Student: The target is the copper chaperone PCu(A)C from Halieaceae: MFSRILTFAGAMMLAPALVAESSGVSIENAWVRALPPVQQTTAAYLTLRNSGDAPAKVVGATVAGAGKVEIHTSREVDGLVRMEQLTTLEVAPQGTYALAPGGTHLMLFELEAMPQPGETRALCIEFASVDNVCVEAEVRKGAPTQADHHHHH

The starting antibody Fv, with heavy (HC) and light (LC) chains each numbered sequentially, is: VH: EVQLVESGGGLVQPGRSLTLSCGASGFTFSDYDMHWVRQAPGKGLEWVSGIWYDGRYTGYADSVKGRFIISRDNAKNSLYLHMRSLTAEDTALYYCAKLALFRPLLSGVIDYWGQGTLVTVSS VL: QSVLTQPPSVSAAPGQKVAISCSGSTSDFDDFAVSWYQQFPGTAPKLLLYDNNKRPSGIPDRFSGSKSGTSATLGITGLQTGDEAVYFCSTGFFPFPIILFGGGTKLTVL

Predicted complex (target, then binder):
């Protein structure tokens, strides 16, 4: 006397959740400015968001098609606006840092060719203590209209 | 008082070279981007070239790119335009122009102009 | 090549008002502020307005400006015969040393 019991227990193998504890930093609204085609320099803009509990220190950036990228800021001294190269900048814990026209921005030097509207360029931000973050930056003649209609303050 | 004095204009034959100078006084020259703007007789203003306050970046109009070189000497308070391969289309009054440093919505505001130096390209 | 379009001429009588338009070629240029220059015959241009609507010291308030999108306007009220000049709009590409000019508008005061 043999009872046949066919029980298939389906074990769902859960794939391990990939947790990237080293990256609390993201890039938002990245874009590269298209200038007249004869120019060999332009700028890129973005917002950095730090969702982590420690400061994020930016030490550099790269943009595809640019031979050199520098971080520049506009600073007011005695009522005059001056541009200044930064070697680093920090994004506060749980904070944001905007790189926007008229303020801090990426200067793109030694362009292979001026990028055209509708194209994209790989843009990476380099950090001292966490992995680089990369996005595709859209190419535009002016700031993205759906991202912000605020007057810059 | 701000003064911008252009010199070096004159009559030249097509294909020749010419160097324009602009002497600046009455402001800290090394704080300001500088530009050349030209005006053909009876015509409008045409931007020619610009240079950053420290000389690290230059811009050129399509019509002059590869032929003209802008430069500055901050120790001498001087702006230069070296023009090569001149044609009749380069005949114009050439103005030295000082950029204003206004916050941060301002783009390319010229607050002072020289009287200009005339370049005539004719055979 | 200019991306800023101006009418070639406008006219009005003394005491009247006039508007001079300046149009950009695309909405992507609406980030940039417009400046205006006044040029009398045989003289260098002079800054008239900057940052769309701001007057440098010495420019009377009968000169005014506005900008909406890719269109800018220079307004002049209480016209005087001494206002007869060519008026240029301009924009640039901060922080780059690149400037564009409109074709200019000749104002005649009849």
């Amino acid at each position: 006397m043999f009872s046949r019991i066919l029980t298939f227990a389906g074990a769902m193998m859960l794939a391990p959740a990939l947790v990237a504890e080293s990256s609390g930093v993201s890039i938002e609204n990245a874009w590269v400015r298209a200038l007249p085609p004869v120019q060999q320099t332009t700028a890129a803009y973005l917002t950095l968001r730090n969702s982590g509990d420690a400061p994020a220190k930016v030490v550099g950036a790269t943009v595809a098609g640019a031979g050199k990228v520098e971080i520049h800021t506009s600073r007011e001294v005695d009522g005059l606006v001056r541009m200044e190269q930064l070697t680093t900048l920090e994004v506060a814990p749980q904070g944001t840092y905007a790189l926007a026209p008229g303020g801090t921005h990426l200067m793109l030097f030694e362009l292979e060719a001026m990028p055209q509207p509708g194209e994209t360029r790989a843009l990476c931000i380099e950090f001292a203590s966490v992995d680089n973050v990369c996005v595709e930056a859209e190419v535009r003649k002016g700031a993205p209209t759906q991202a912000d209609h605020h007057h810059h303050h | 008082e701000v003064q911008l004095v252009e010199s070096g204009g004159g009559l030249v034959q097509p294909g020749r070279s010419l160097t324009l100078s602009c002497g600046a006084s009455g402001f800290t020259f090394s704080d300001y981007d500088m530009h050349w703007v030209r005006q053909a007789p009876g015509k409008g203003l045409e931007w020619v070239s610009g240079i950053w306050y420290d000389g690290r970046y230059t811009g050129y109009a399509d019509s002059v790119k590869g032929r003209f070189i802008i430069s500055r000497d901050n120790a001498k308070n001087s702006l230069y335009l070296h023009m090569r391969s001149l044609t009749a289309e380069d005949t114009a009054l050439y103005y030295c122009a000082k950029l204003a440093l206004f916050r941060p919505l301002l783009s390319g505001v010229i607050d002072y102009w020289g009287q200009g130096t005339l370049v005539t390209v004719s055979s | 090549q200019s991306v800023l379009t101006q009418p070639p001429s406008v006219s009005a009588a003394p005491g009247q008002k006039v508007a001079i338009s300046c149009s950009g070629s695309t909405s992507d240029f609406d980030d940039f502020a417009v400046s205006w220059y006044q040029q009398f015959p045989g003289t260098a241009p002079k800054l008239l307005l900057y940052d769309n609507n701001k007057r440098p010291s010495g420019i009377p308030d009968r000169f005014s400006g506005s900008k909406s999108g890719t269109s800018a306007t220079l307004g002049i009220t209480g016209l005087q015969t001494g206002d007869e000049a060519v008026y240029f709009c301009s924009t640039g590409f901060f922080p780059f040393p690149i400037i564009l000019f409109g074709g200019g508008t000749k104002l005649t005061v009849l």

Tutor: Every structure and outcome here is predicted, not measured.

Student: The first trial makes LC Asp28Asn, Phe94Arg and Ile98Asn. The old residues respectively touch target Lys141, graze target Ser74 and Val81, and meet target Gln39. Would you expect a looser hold?

Tutor: Yes, the predicted hold is far looser. No reliable pose emerges, so the cause is unclear.

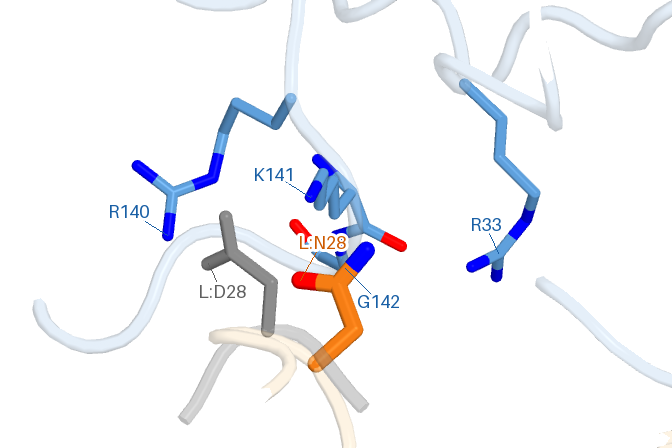
LC Asp28Asn overlaid on the earlier pose near target Lys141, with the old side chain gray, the new orange and target residues blue. Throughout, dashed lines are the polar contacts of just the one model drawn; the text counts only contacts that most of the models share.

Student: Take HC Tyr53Met with LC Phe29Gln and Asp31His. HC Tyr53 hydrogen-bonds to target Met83's backbone, LC Phe29 lacks steady contact, and LC Asp31 salt-bridges target Arg33 and touches Gly142 and Ala143. Binding stays about equal: true or false?

Tutor: False; predicted binding is worse. The pose is uncertain, but losing the salt bridge may contribute.

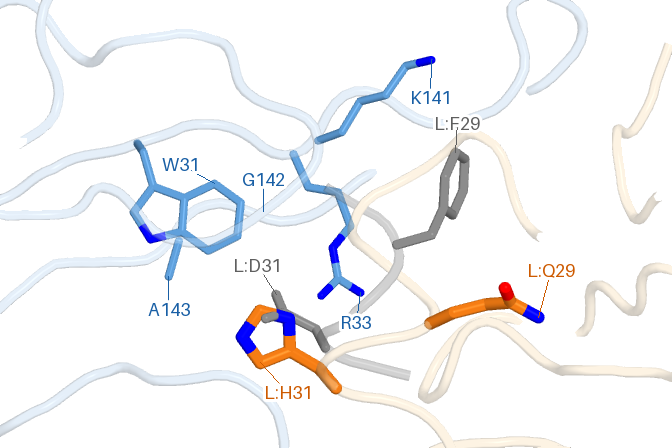
LC Asp31His and Phe29Gln, with target Arg33, Gly142 and Ala143.

Student: HC Leu101 rests on target Leu80, and LC Phe32 on target Arg33. Do HC Leu101Ile and LC Phe32Ile strengthen or weaken the complex?

Tutor: They weaken the modelled complex, leaving no dependable pose. Isoleucine's branching near the backbone may fit poorly.

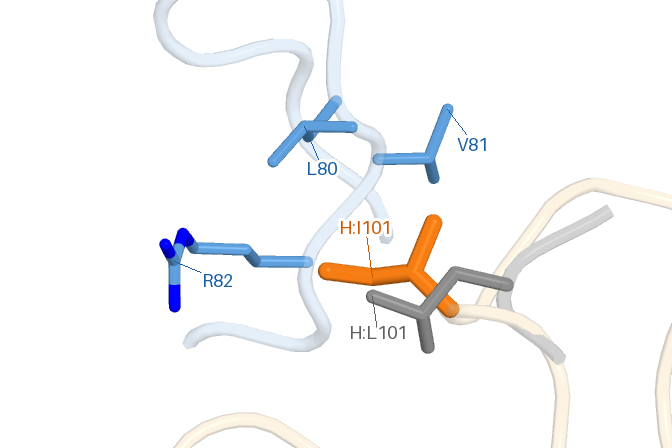
HC Leu101Ile beside target Leu80 and Val81.

Student: HC Arg56 pairs with target Glu70 near the like-charged Lys68, and HC Tyr57 touches target Thr41. Would HC Arg56Phe and Tyr57His loosen the hold?

Tutor: Yes, the computed hold loosens. The new contacts are uncertain; perhaps losing the salt bridge outweighs relieving the repulsion.

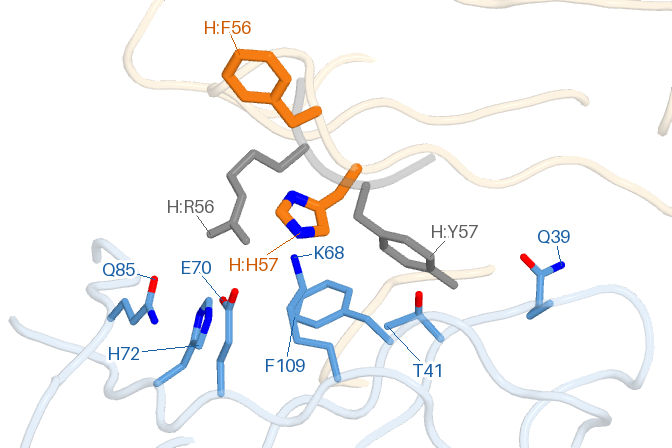
HC Arg56Phe and Tyr57His overlaid on the earlier pose near target Thr41, Lys68 and Glu70.

Student: LC Phe32 lies against target Arg33, and LC Phe96 against target Leu35, Thr41, Thr42, Ala43 and Met107. With LC Phe32Leu and Phe96Val, binding is about the same: true or false?

Tutor: False; predicted binding improves, making this the working design. LC Leu32 only grazes Arg33, and LC Val96 keeps Leu35 and Thr42. Fewer contacts don't explain the gain, though less bulk might ease crowding.

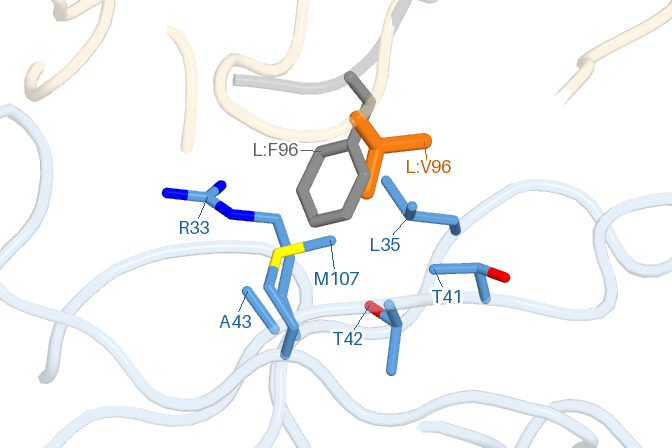
LC Phe96Val among target Leu35, Thr42 and Met107.

Student: HC Leu106 sits on target Pro101, and LC Ile98 on target Gln39. Do HC Leu106Tyr and LC Ile98Val strengthen or weaken the complex?

Tutor: They weaken it greatly in the prediction. The valine retains Gln39, while the tyrosine merely brushes target Pro101 and Gly102, suggesting that leucine fits this loop better.

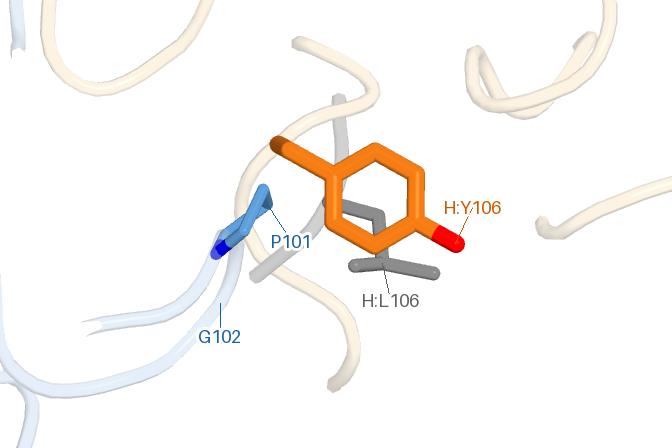
HC Leu106Tyr beside target Pro101 and Gly102.

Student: LC Phe94 now touches target Met83, and LC Pro95 target His105 and Met107. Would you expect LC Phe94Lys and Pro95Leu to loosen the hold?

Tutor: Yes, the predicted hold loosens sharply, with no trustworthy pose. Placing charge against methionine or losing proline's rigidity could be responsible.

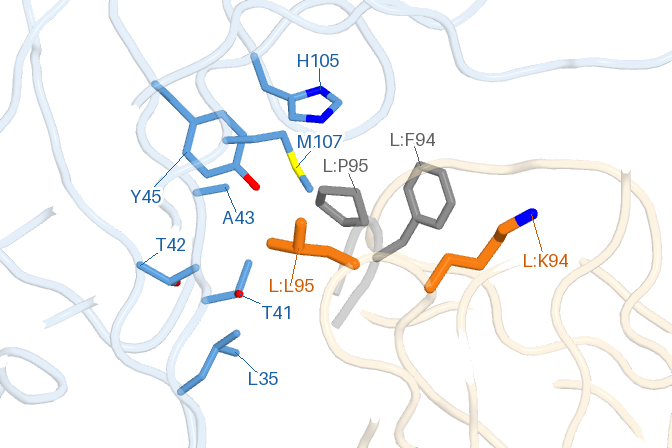
LC Phe94Lys and Pro95Leu, with target His105 and Met107.

Student: HC Asp54 has no stable contact, while LC Phe94 touches target Met83. HC Asp54Asn with LC Phe94Trp binds about as well as the working design: true or false?

Tutor: False; it is predicted to bind better, and both substitutions carry forward. The asparagine has no steady partner, but the tryptophan spans target Met83, Gly102 and His105. Its broader ring probably helps, though removing the aspartate's charge may also matter.

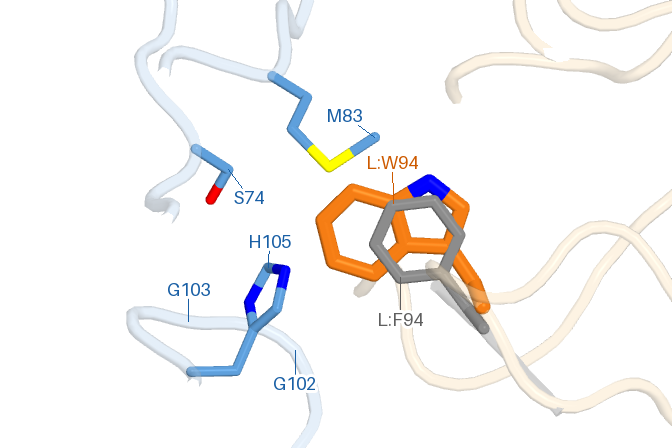
LC Phe94Trp with target Met83, Gly102 and His105.

Student: HC Tyr53 touches target Met83 and hydrogen-bonds to its backbone, HC Tyr57 now meets target Phe109, and HC Phe102 lacks steady contact. Do HC Tyr53Trp, Tyr57Ile and Phe102Lys strengthen or weaken the complex?

Tutor: They strengthen the modelled complex and are kept. HC Trp53 lies on Met83 without the hydrogen bond, HC Ile57 touches target Thr41 and Phe109, and HC Lys102 grazes target Val81. HC Arg56 also gains Phe109, so wider packing may explain the improvement.

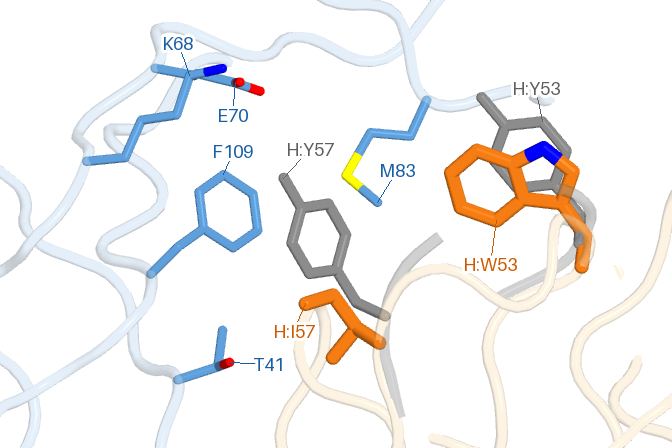
HC Tyr53Trp and Tyr57Ile with target Thr41, Met83 and Phe109.

Student: HC Tyr32 grazes target Leu80, and LC Leu32 target Arg33. Would HC Tyr32Asp and LC Leu32Pro loosen the hold?

Tutor: Yes, the expected hold is looser. Neither new residue keeps steady contact, and proline might also distort its loop.

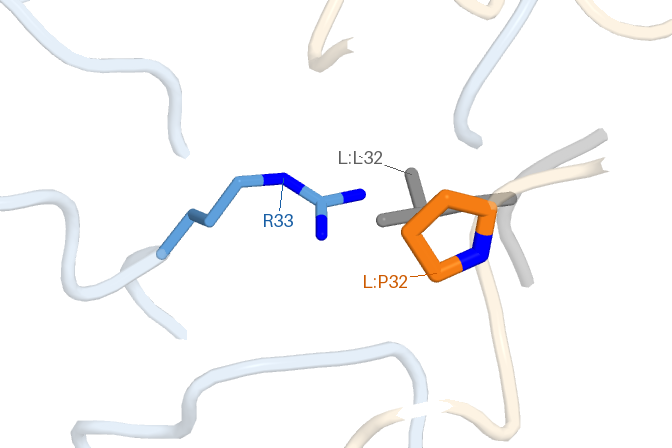
LC Leu32Pro with target Arg33.

Student: HC Leu101 contacts target Leu80, and LC Pro95 target Met83, His105 and Met107. HC Leu101Ile with LC Pro95Ile leaves binding about equal: true or false?

Tutor: False; computed binding is far worse. HC Ile101 only skims target Leu80 and Val81, and LC Ile95 trades Met83 for target Ala43. Packing elsewhere against target Phe109, Ala143 and Thr42 diminishes, suggesting a shifted fit.

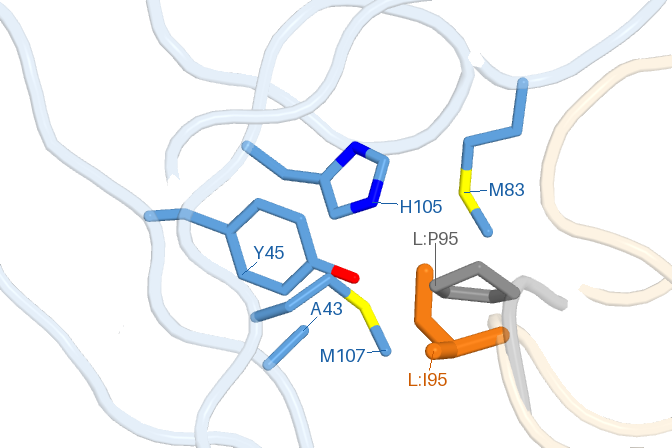
LC Pro95Ile with target Ala43, Met83, His105 and Met107.

Student: HC Trp52 covers target His72, Met83, Met107 and Phe109, and LC Asp28 touches target Lys141. Do HC Trp52Phe and LC Asp28Trp strengthen or weaken the complex?

Tutor: They are predicted to weaken it greatly. HC Phe52 retains only Met83, LC Trp28 meets target Pro36 instead, and HC Arg56, HC Ile57 and LC Asp31 lose some packing. The smaller ring probably cannot span tryptophan's patch.

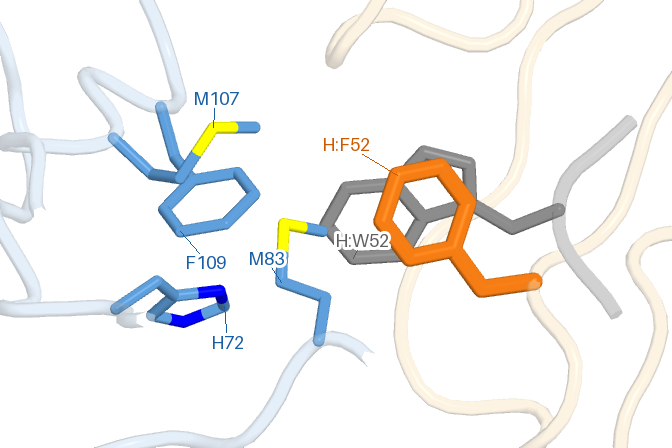
HC Trp52Phe with target His72, Met83, Met107 and Phe109.

Student: LC Asp31 salt-bridges target Arg33 and touches Ala143, while LC Val96 meets target Leu35, Thr41 and Thr42. Would LC Asp31Ala and Val96Ile loosen the hold?

Tutor: Yes, the modelled hold loosens. The isoleucine adds target Met107, but the alanine loses the salt bridge and scarcely reaches Ala143. The missing charge is a likely cost, though added bulk may contribute.

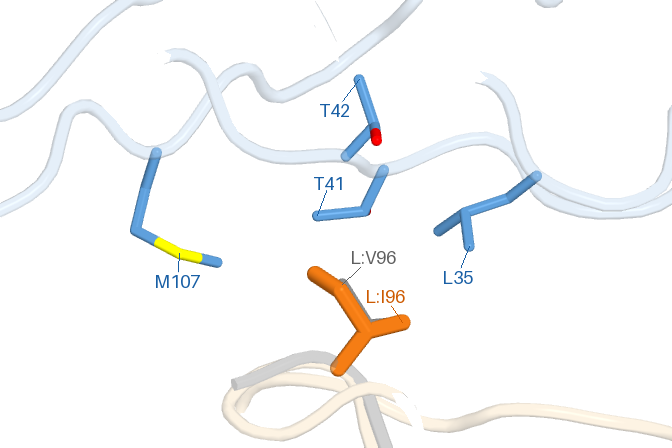
LC Val96Ile with target Leu35, Thr41, Thr42 and Met107.

Student: HC Lys102 brushes target Val81, and LC Asp30 target Thr145. HC Lys102Tyr with LC Asp30Glu binds about equally: true or false?

Tutor: False; predicted binding is better, and both are kept. The tyrosine also just brushes Val81 and the glutamate has no steady partner, so contacts don't explain it.

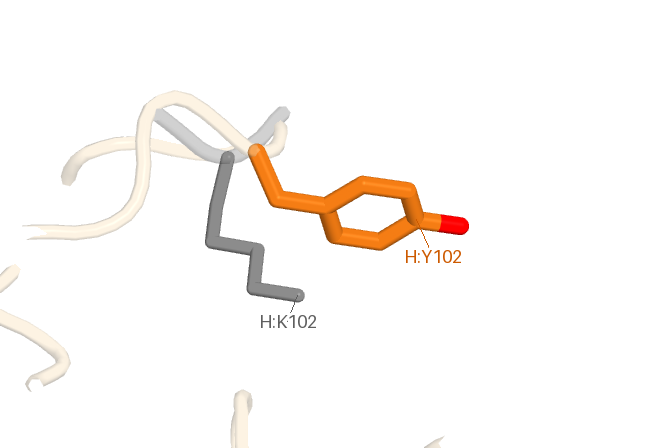
HC Lys102Tyr, with no target residue close enough to draw.

Student: Which design is best overall?

Tutor: That one, predicted to bind far better than the start. It carries HC Tyr53Trp, Asp54Asn, Tyr57Ile and Phe102Tyr, plus LC Asp30Glu, Phe32Leu, Phe94Trp and Phe96Val: VH: EVQLVESGGGLVQPGRSLTLSCGASGFTFSDYDMHWVRQAPGKGLEWVSGIWWNGRITGYADSVKGRFIISRDNAKNSLYLHMRSLTAEDTALYYCAKLALYRPLLSGVIDYWGQGTLVTVSS VL: QSVLTQPPSVSAAPGQKVAISCSGSTSDFEDLAVSWYQQFPGTAPKLLLYDNNKRPSGIPDRFSGSKSGTSATLGITGLQTGDEAVYFCSTGFWPVPIILFGGGTKLTVL

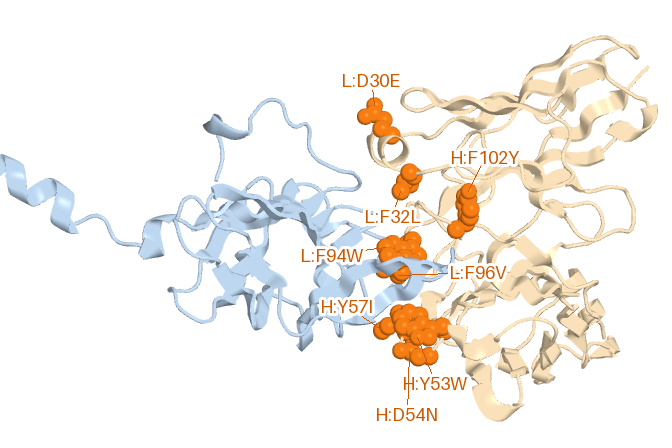
The final complex, target pale blue and binder pale orange, with side chains changed from the start as orange spheres.

Student: What does this target want from a binder?

Tutor: The predictions favor rings over the target patch around Met83, His105 and Met107: tryptophans at HC 52, HC 53 and LC 94, and proline at LC 95. Aliphatic side chains suit its surroundings, with LC Val96 on target Leu35, HC Ile57 on Phe109, HC Leu101 on Leu80 and HC Leu106 on Pro101. Salt bridges join LC Asp31 and HC Asp31, Arg56 and Arg103 to target Arg33, Arg82, Glu70 and Glu76, respectively.

Because substitutions come in groups, individual effects remain inferences. Still, the predictions argue against positive charge at LC 94, replacing LC Pro95, shrinking HC Trp52, isoleucine at HC 101, tyrosine at HC 106, and removing the charge of LC Asp31 or HC Arg56.